Mutations in a minibinder against a bacterial DUF2164 domain-containing protein

The surface that the binder covers is a largely helical stretch of the target, a DUF2164 domain-containing protein from Bacteria, where aromatic and aliphatic side chains alternate with a few polar ones. The binder has 94 residues and four helices. All structures and changes in binding described here are computed, and none is measured.

Target: MIMKLEKDTERYLLDSIKRFFGEEMEMPVGDLKAMQILDFFVGEMGPSIYNQAIVDAQAYFTEKVSDLAGVHNQAEFDYWKKR

Starting binder: SVEDDEGLPDEEVIERSYRDLIAMWDDLAELSKPFSRLSPETQQRRRDEYAGAMEEQIRRGRTDPEHRRRVKETFQEIRRYGAKVIPLFRALAS

Structure prediction before any mutation:
Amino acid sequence: MIMKLEKDTERYLLDSIKRFFGEEMEMPVGDLKAMQILDFFVGEMGPSIYNQAIVDAQAYFTEKVSDLAGVHNQAEFDYWKKR
Amino acid sequence: SVEDDEGLPDEEVIERSYRDLIAMWDDLAELSKPFSRLSPETQQRRRDEYAGAMEEQIRRGRTDPEHRRRVKETFQEIRRYGAKVIPLFRALAS
């Protein structure tokens, strides 16, 4: 597991899951089912989200350096396109 | 650390920041399963491209004081970000 939830966060997410299933899916669930659903999502989706966050961090490094090069992409043949 | 930069010439801050940014790239590469699955040649090429991009901006700053200031500020910004997120990624991976 790549995430450890604080108690307040866990409580919020459990309530959010119950609300979503009851209101959006018309499939009311109680506390036990909501906990099972949360555990499944954290275990199954958490690692993928974590890996993407690291990919995005590397991209941040390269994007900030690219910003220093300027946004002056040398736009060729651009004169008539702005009219 | 970032506080150690106060009073230093821009060029020295930039050099120290550059070395930290290379080390942080290496830390992220080690933590990244998607990146670690790339061939060693591709991993090295990506690192060389990143290092080369920074070196080009440093070179431009040698004759352009305004650009040099922007390079310093940007490298410091990236360094602050990396110093916050890399320990977090390590803690979550353990």
């Amino acid at each position: 597991m790549i995430m450890k939830l604080e108690k307040d966060t866990e409580r919020y997410l459990l309530d959010s899951i119950k609300r979503f299933f009851g209101e959006e899916m018309e499939m009311p669930v109680g506390d036990l089912k909501a906990m099972q659903i949360l555990d499944f999502f954290v275990g199954e989706m958490g690692p993928s989200i974590y890996n993407q966050a690291i990919v995005d961090a590397q991209a941040y490094f390269t994007e900030k350096v690219s910003d220093l090069a300027g946004v002056h992409n040398q736009a060729e043949f651009d004169y008539w396109k702005k009219r | 650390s970032v506080e150690d930069d106060e009073g230093l010439p821009d060029e020295e801050v930039i050099e120290r920041s550059y070395r930290d940014l290379i080390a942080m790239w290496d830390d992220l590469a080690e933590l990244s399963k998607p990146f670690s699955r790339l061939s060693p040649e591709t991993q090295q090429r990506r690192r060389d491209e990143y290092a080369g991009a920074m070196e080009e901006q440093i070179r431009r700053g040698r004759t352009d004081p305004e650009h040099r200031r922007r390079v310093k500020e940007t490298f410091q910004e990236i360094r602050r970000y990396g110093a916050k997120v890399i320990p977090l990624f390590r803690a979550l991976a353990s």

The covered stretch runs from target Tyr50 to Ala69. Both chains have a Tyr50, so its owner is always specified. Every mutation is in the binder, and the starting design is the first running best.

1. Benchmarked against the running best, the Y81L+A93F variant ranks lower for predicted binding. Tyr81, in binder helix 4, lies against target Ala57, Tyr60 and Phe61, whereas leucine reaches only Tyr60. Phe93, at the binder's tail, gains target Met1, Ile2 and Met3, but this may not repay the loss of a central aromatic ring.

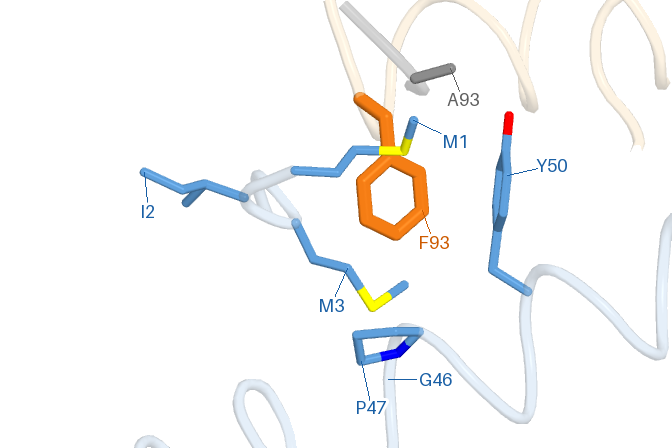
A93F near target Met1, Ile2, Met3 and Tyr50, with the old side chain gray, the new one orange and target residues blue. Only one of the repeated predictions is pictured each time, with dashes for its possible hydrogen bonds; the text follows the consensus of the predictions, so the two can differ.

2. With E6P+Y50F+Y81F in place, the binder is expected to bind the target less well. Binder position 6 stays off the interface, Phe50 in helix 3 keeps target Phe61 and adds Val65, and Phe81 keeps its partners. Binder Trp25 shifts from target Gln58 and Thr62 to Phe61. The missing hydroxyls may matter, but the contacts give no clear cause.

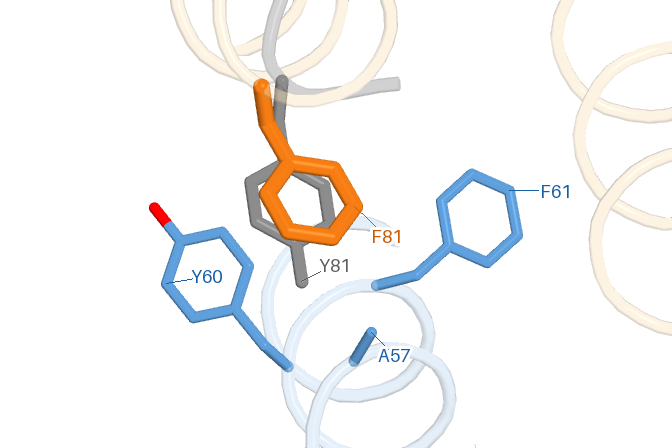
Y81F beside target Ala57, Tyr60 and Phe61, with the old binder superposed on the new pose.

3. Upon Y50W+F89W+L92K, the complex is predicted to form far less readily. No reliable pose emerges, so the new contacts are unknown. In the running best, binder Phe89 nestles among target Tyr50, Ala53, Ile54 and Ala57, and binder Leu92 also meets that tyrosine. Two bulkier rings and a new charge may overload closely fitted hydrophobic sites.

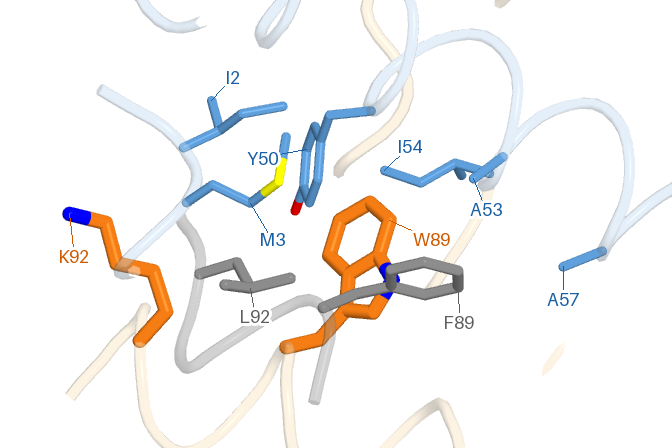
F89W and L92K overlaid on the earlier pose, near target Met3, Tyr50, Ala53, Ile54 and Ala57.

4. The K33P+I78M variant looks, in the model, like a better binder than the running best. Binder Ile78 touches target Phe61 and Lys64; the longer, unbranched methionine adds Tyr60 and Val65. Pro33 only grazes the target but may steady the start of helix 2, near which binder Leu31 and Ser32 gain hydrogen bonds to target Tyr50 and Gln58. Both mutations are carried forward.

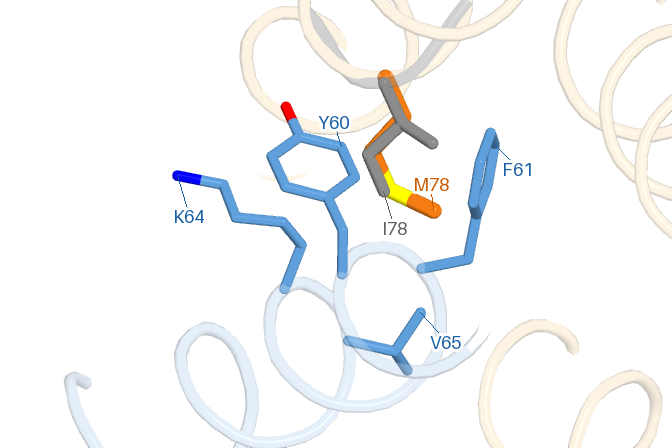
I78M among target Tyr60, Phe61, Lys64 and Val65, with the old binder superposed on the new pose.

5. Once L28N+Y81F is introduced, the predicted interaction weakens sharply. The model cannot place this binder with confidence. Leu28, in binder helix 1, normally sits against target Ile54, Gln58 and Phe61, where a polar amide would be costly to bury. Since Y81F retains its contacts in variant 2, L28N is the likelier cause.

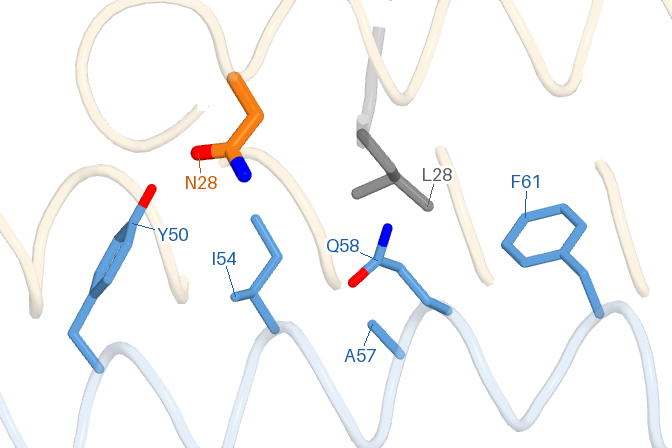
L28N overlaid on the earlier pose, beside target Ile54, Gln58 and Phe61.

6. Swap in L21K+H67L and the binder is predicted to bind much like the running best. Lys21 gives up most of the leucine's contact with target Phe61, while Leu67 meets target His72 where the histidine only brushed Leu68. A loss and a gain may cancel, and neither mutation is kept.

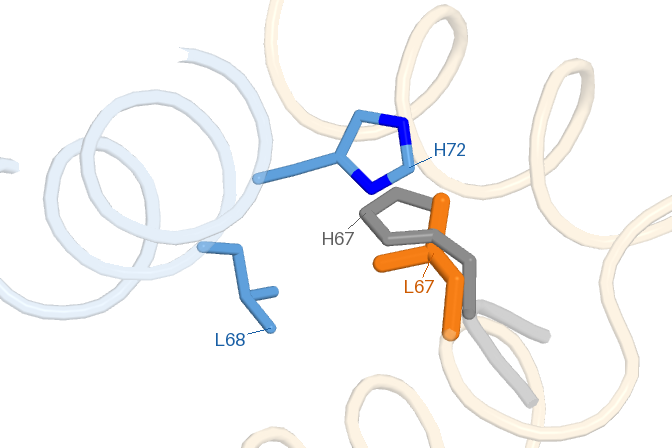
H67L near target Leu68 and His72.

7. Against the running best, the A29T+F35M+L88E variant ranks about equally for predicted binding. Binder Thr29 gains a hydrogen bond to target Gln58 as binder Ser32 loses its own, in what looks like an even exchange. Met35 drops the phenylalanine's faint contact with Gln58, and position 88 remains off the interface. The running best stands.

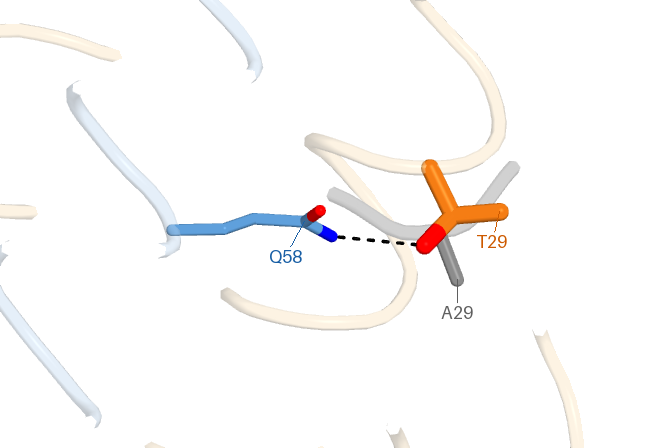
A29T beside target Gln58.

8. With Y50F+F89L in place, the modelled binder holds the target less well. Binder Phe50 still meets target Phe61. Leu89 retains target Tyr50 and Ile54 but misses Ala53 and Ala57, suggesting that it underfills the space above these small residues. The bond between binder Ser32 and target Gln58 also disappears.

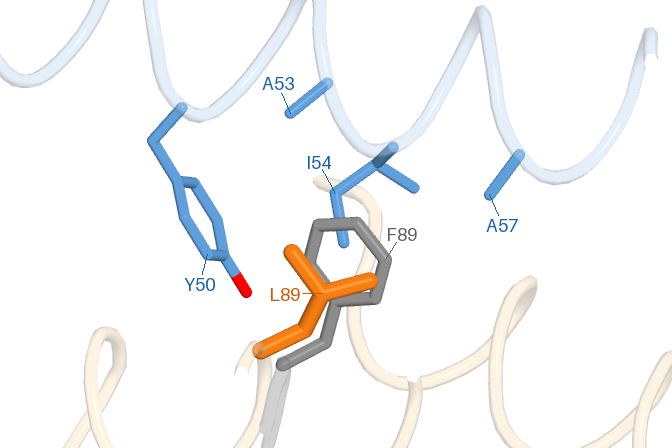
F89L beside target Tyr50, Ala53, Ile54 and Ala57.

9. Upon Y50F+F89Y+L92F, the complex is expected to form less readily. Binder Phe50 and Phe92 keep their predecessors' partners, but Tyr89 loses target Ala57, perhaps because its hydroxyl suits this nonpolar site poorly. Binder Leu28 also slips off target Ile54. Y50F recurs here, so the cost cannot be assigned to position 89 alone.

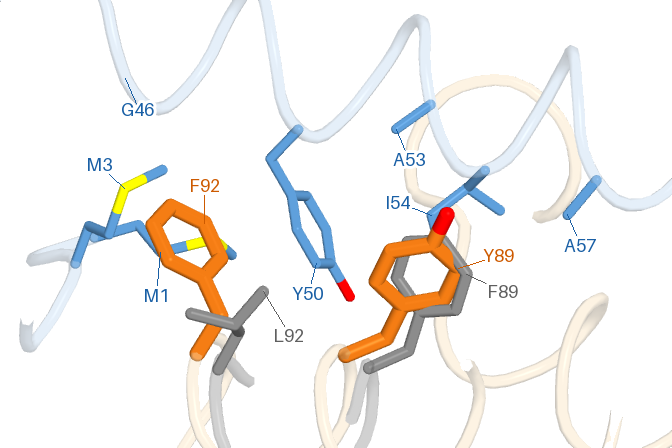
F89Y and L92F near target Met3, Tyr50, Ala53, Ile54 and Ala57.

10. The R59E+F89L variant looks like a worse binder than the running best in the prediction. Binder position 59, in helix 3, makes no lasting target contact with either charge. Leu89 again lets go of target Ala53 and Ala57. Seeing the same loss without Y50F strengthens the inference that this site needs the phenyl ring.

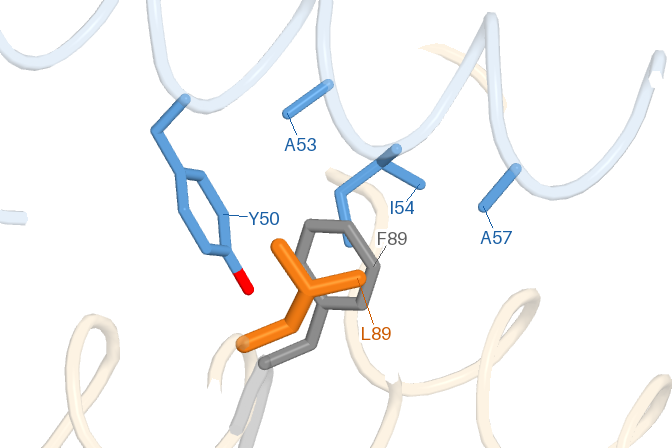
F89L with target Tyr50, Ala53, Ile54 and Ala57.

11. Once R60K+H67L+M78W is introduced, the computed interaction becomes much weaker. Binder Lys60 is marginal to the interface, like the arginine, and Leu67 meets target His72 as in variant 6. Trp78 adds target Leu68 to the methionine's partners, but binder Met24, Thr74 and Tyr81 lose target Phe61, Lys64 and Ala57, respectively. The bulky indole may wedge its neighbours away.

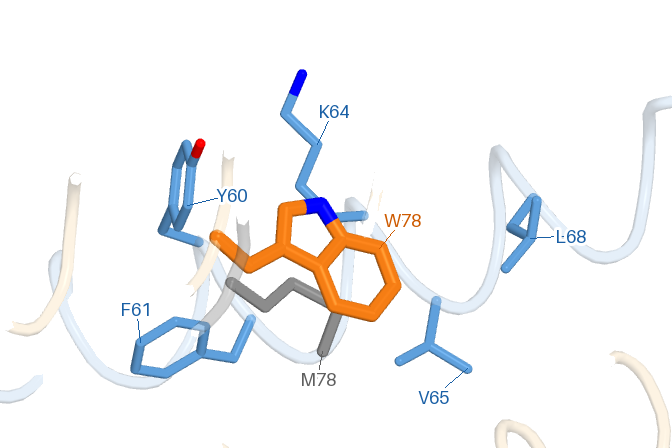
M78W among target Tyr60, Phe61, Lys64, Val65 and Leu68.

12. Swap in A29T+V71Y+A93I and the design ends up a stronger predicted binder. Binder Thr29 again takes over the hydrogen bond to target Gln58 from Ser32. Tyr71 offers target Leu68 a broader face than valine does, and Ile93 rests against target Met1 and Tyr50, where alanine hardly reached. Because A29T brings no net gain in variant 7, the larger side chains may contribute more. All three are carried forward.

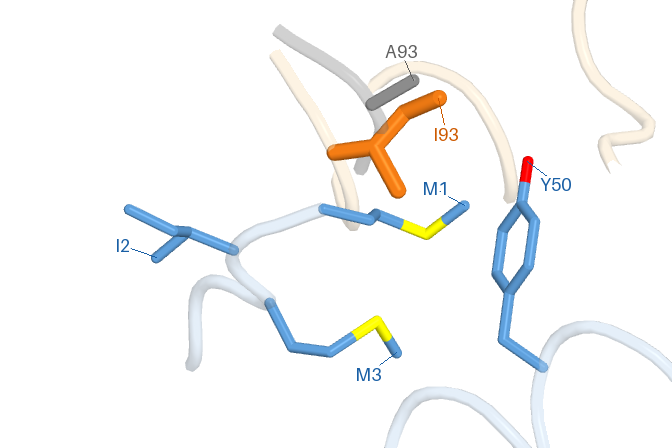
A93I near target Met1, Ile2, Met3 and Tyr50.

13. Compared with the running best, the L28D+F35L variant ranks far lower for predicted binding. No dependable pose is found. Leu35 removes a ring from target Gln58, while Asp28 would bury a charge beside target Ile54 and Phe61. Together with variant 5, this suggests that binder position 28 must stay hydrophobic.

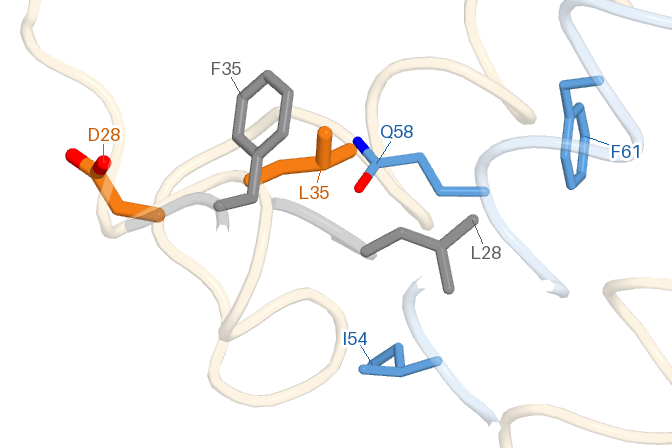
L28D and F35L overlaid on the earlier pose, near target Ile54, Gln58 and Phe61.

14. With P33L+M78I in place, the binder is predicted to bind more weakly. Returning to isoleucine at binder position 78 surrenders target Tyr60 and Val65. Leu33 loses the proline's light contacts, and neighbouring Pro34 leaves target Asn51 and Val55. This supports the pair from variant 4 without separating their contributions.

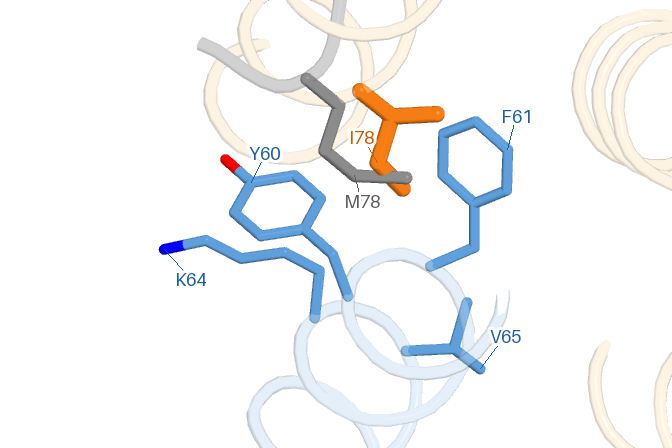
M78I among target Tyr60, Phe61, Lys64 and Val65.

15. Upon L21I+L31K, the modelled complex forms far less readily. Binder Ile21 still contacts target Phe61, but Lys31 loses the backbone hydrogen bond that Leu31 makes to target Tyr50, and the bond from binder Thr29 to target Gln58 goes too. A lysine has the same backbone atoms, so these losses suggest that the end of helix 1 shifts.

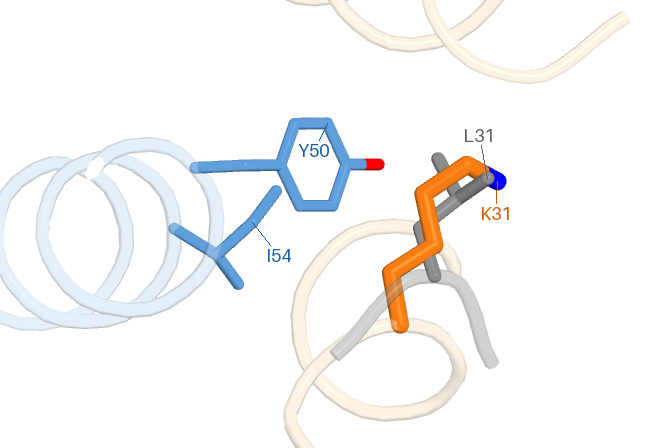
L31K near target Tyr50 and Ile54.

16. The F35M+S36Q+L88E variant looks like a better predicted binder than the running best. Met35 loosens the contact with target Gln58, and neither Gln36 nor Glu88 steadily touches the target. Elsewhere, binder Pro33 settles against target Tyr50 and binder Arg60 hydrogen-bonds to the backbone of target Ala69. The benefit may be indirect, as the mutated residues' own contacts do not explain it. All three are kept.

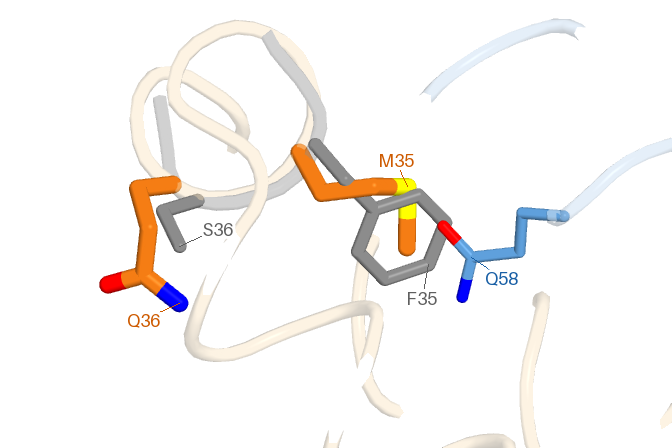
F35M and S36Q near target Gln58.

Variant 16 is the best design overall, with a confidently modelled interface and much better predicted binding than the start. It carries A29T+K33P+F35M+S36Q+V71Y+I78M+L88E+A93I.

Final binder: SVEDDEGLPDEEVIERSYRDLIAMWDDLTELSPPMQRLSPETQQRRRDEYAGAMEEQIRRGRTDPEHRRRYKETFQEMRRYGAKVIPEFRALIS

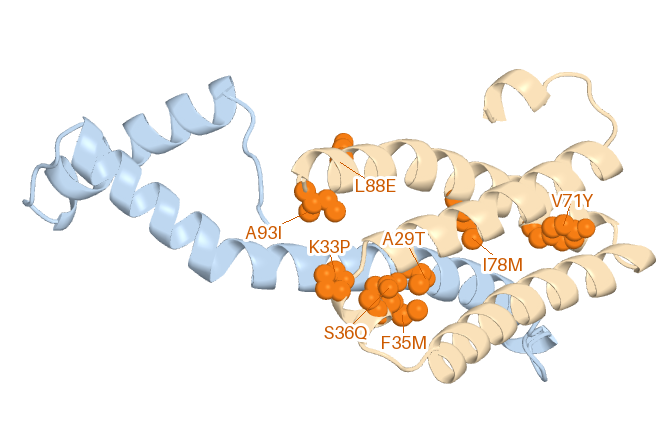
The whole final complex, with the target pale blue, the binder pale orange and side chains that differ from the start as orange spheres.

The predictions favor a continuous, closely fitted hydrophobic cover over this target, although every variant combines mutations and single-position preferences remain inferences. Around target Ile54, Ala57, Tyr60 and Phe61, they favor leucine at binder position 28, flexible methionine at 78, tyrosine at 81 and phenylalanine at 89, supported by Leu21, Met24 and Trp25. Binder Tyr50 is best left in place, as every variant replacing it ranks lower.

Toward the ends of the interface, the favored design sets binder Leu31, Pro33, Leu92 and Ile93 around target Tyr50, and binder Tyr71 and Phe75 against target Leu68. Its polar links include binder Thr29 to target Gln58, binder Arg60 to the backbone of target Ala69 and a salt bridge from binder Glu77 to target Lys64.

The predictions disfavor variants with a polar or charged residue at binder position 28, lysine at 31, tryptophan at 78, leucine at 81, or leucine, tyrosine or tryptophan at 89. Extra contacts made by one side chain appear to be worth little when the central residues lose their fit.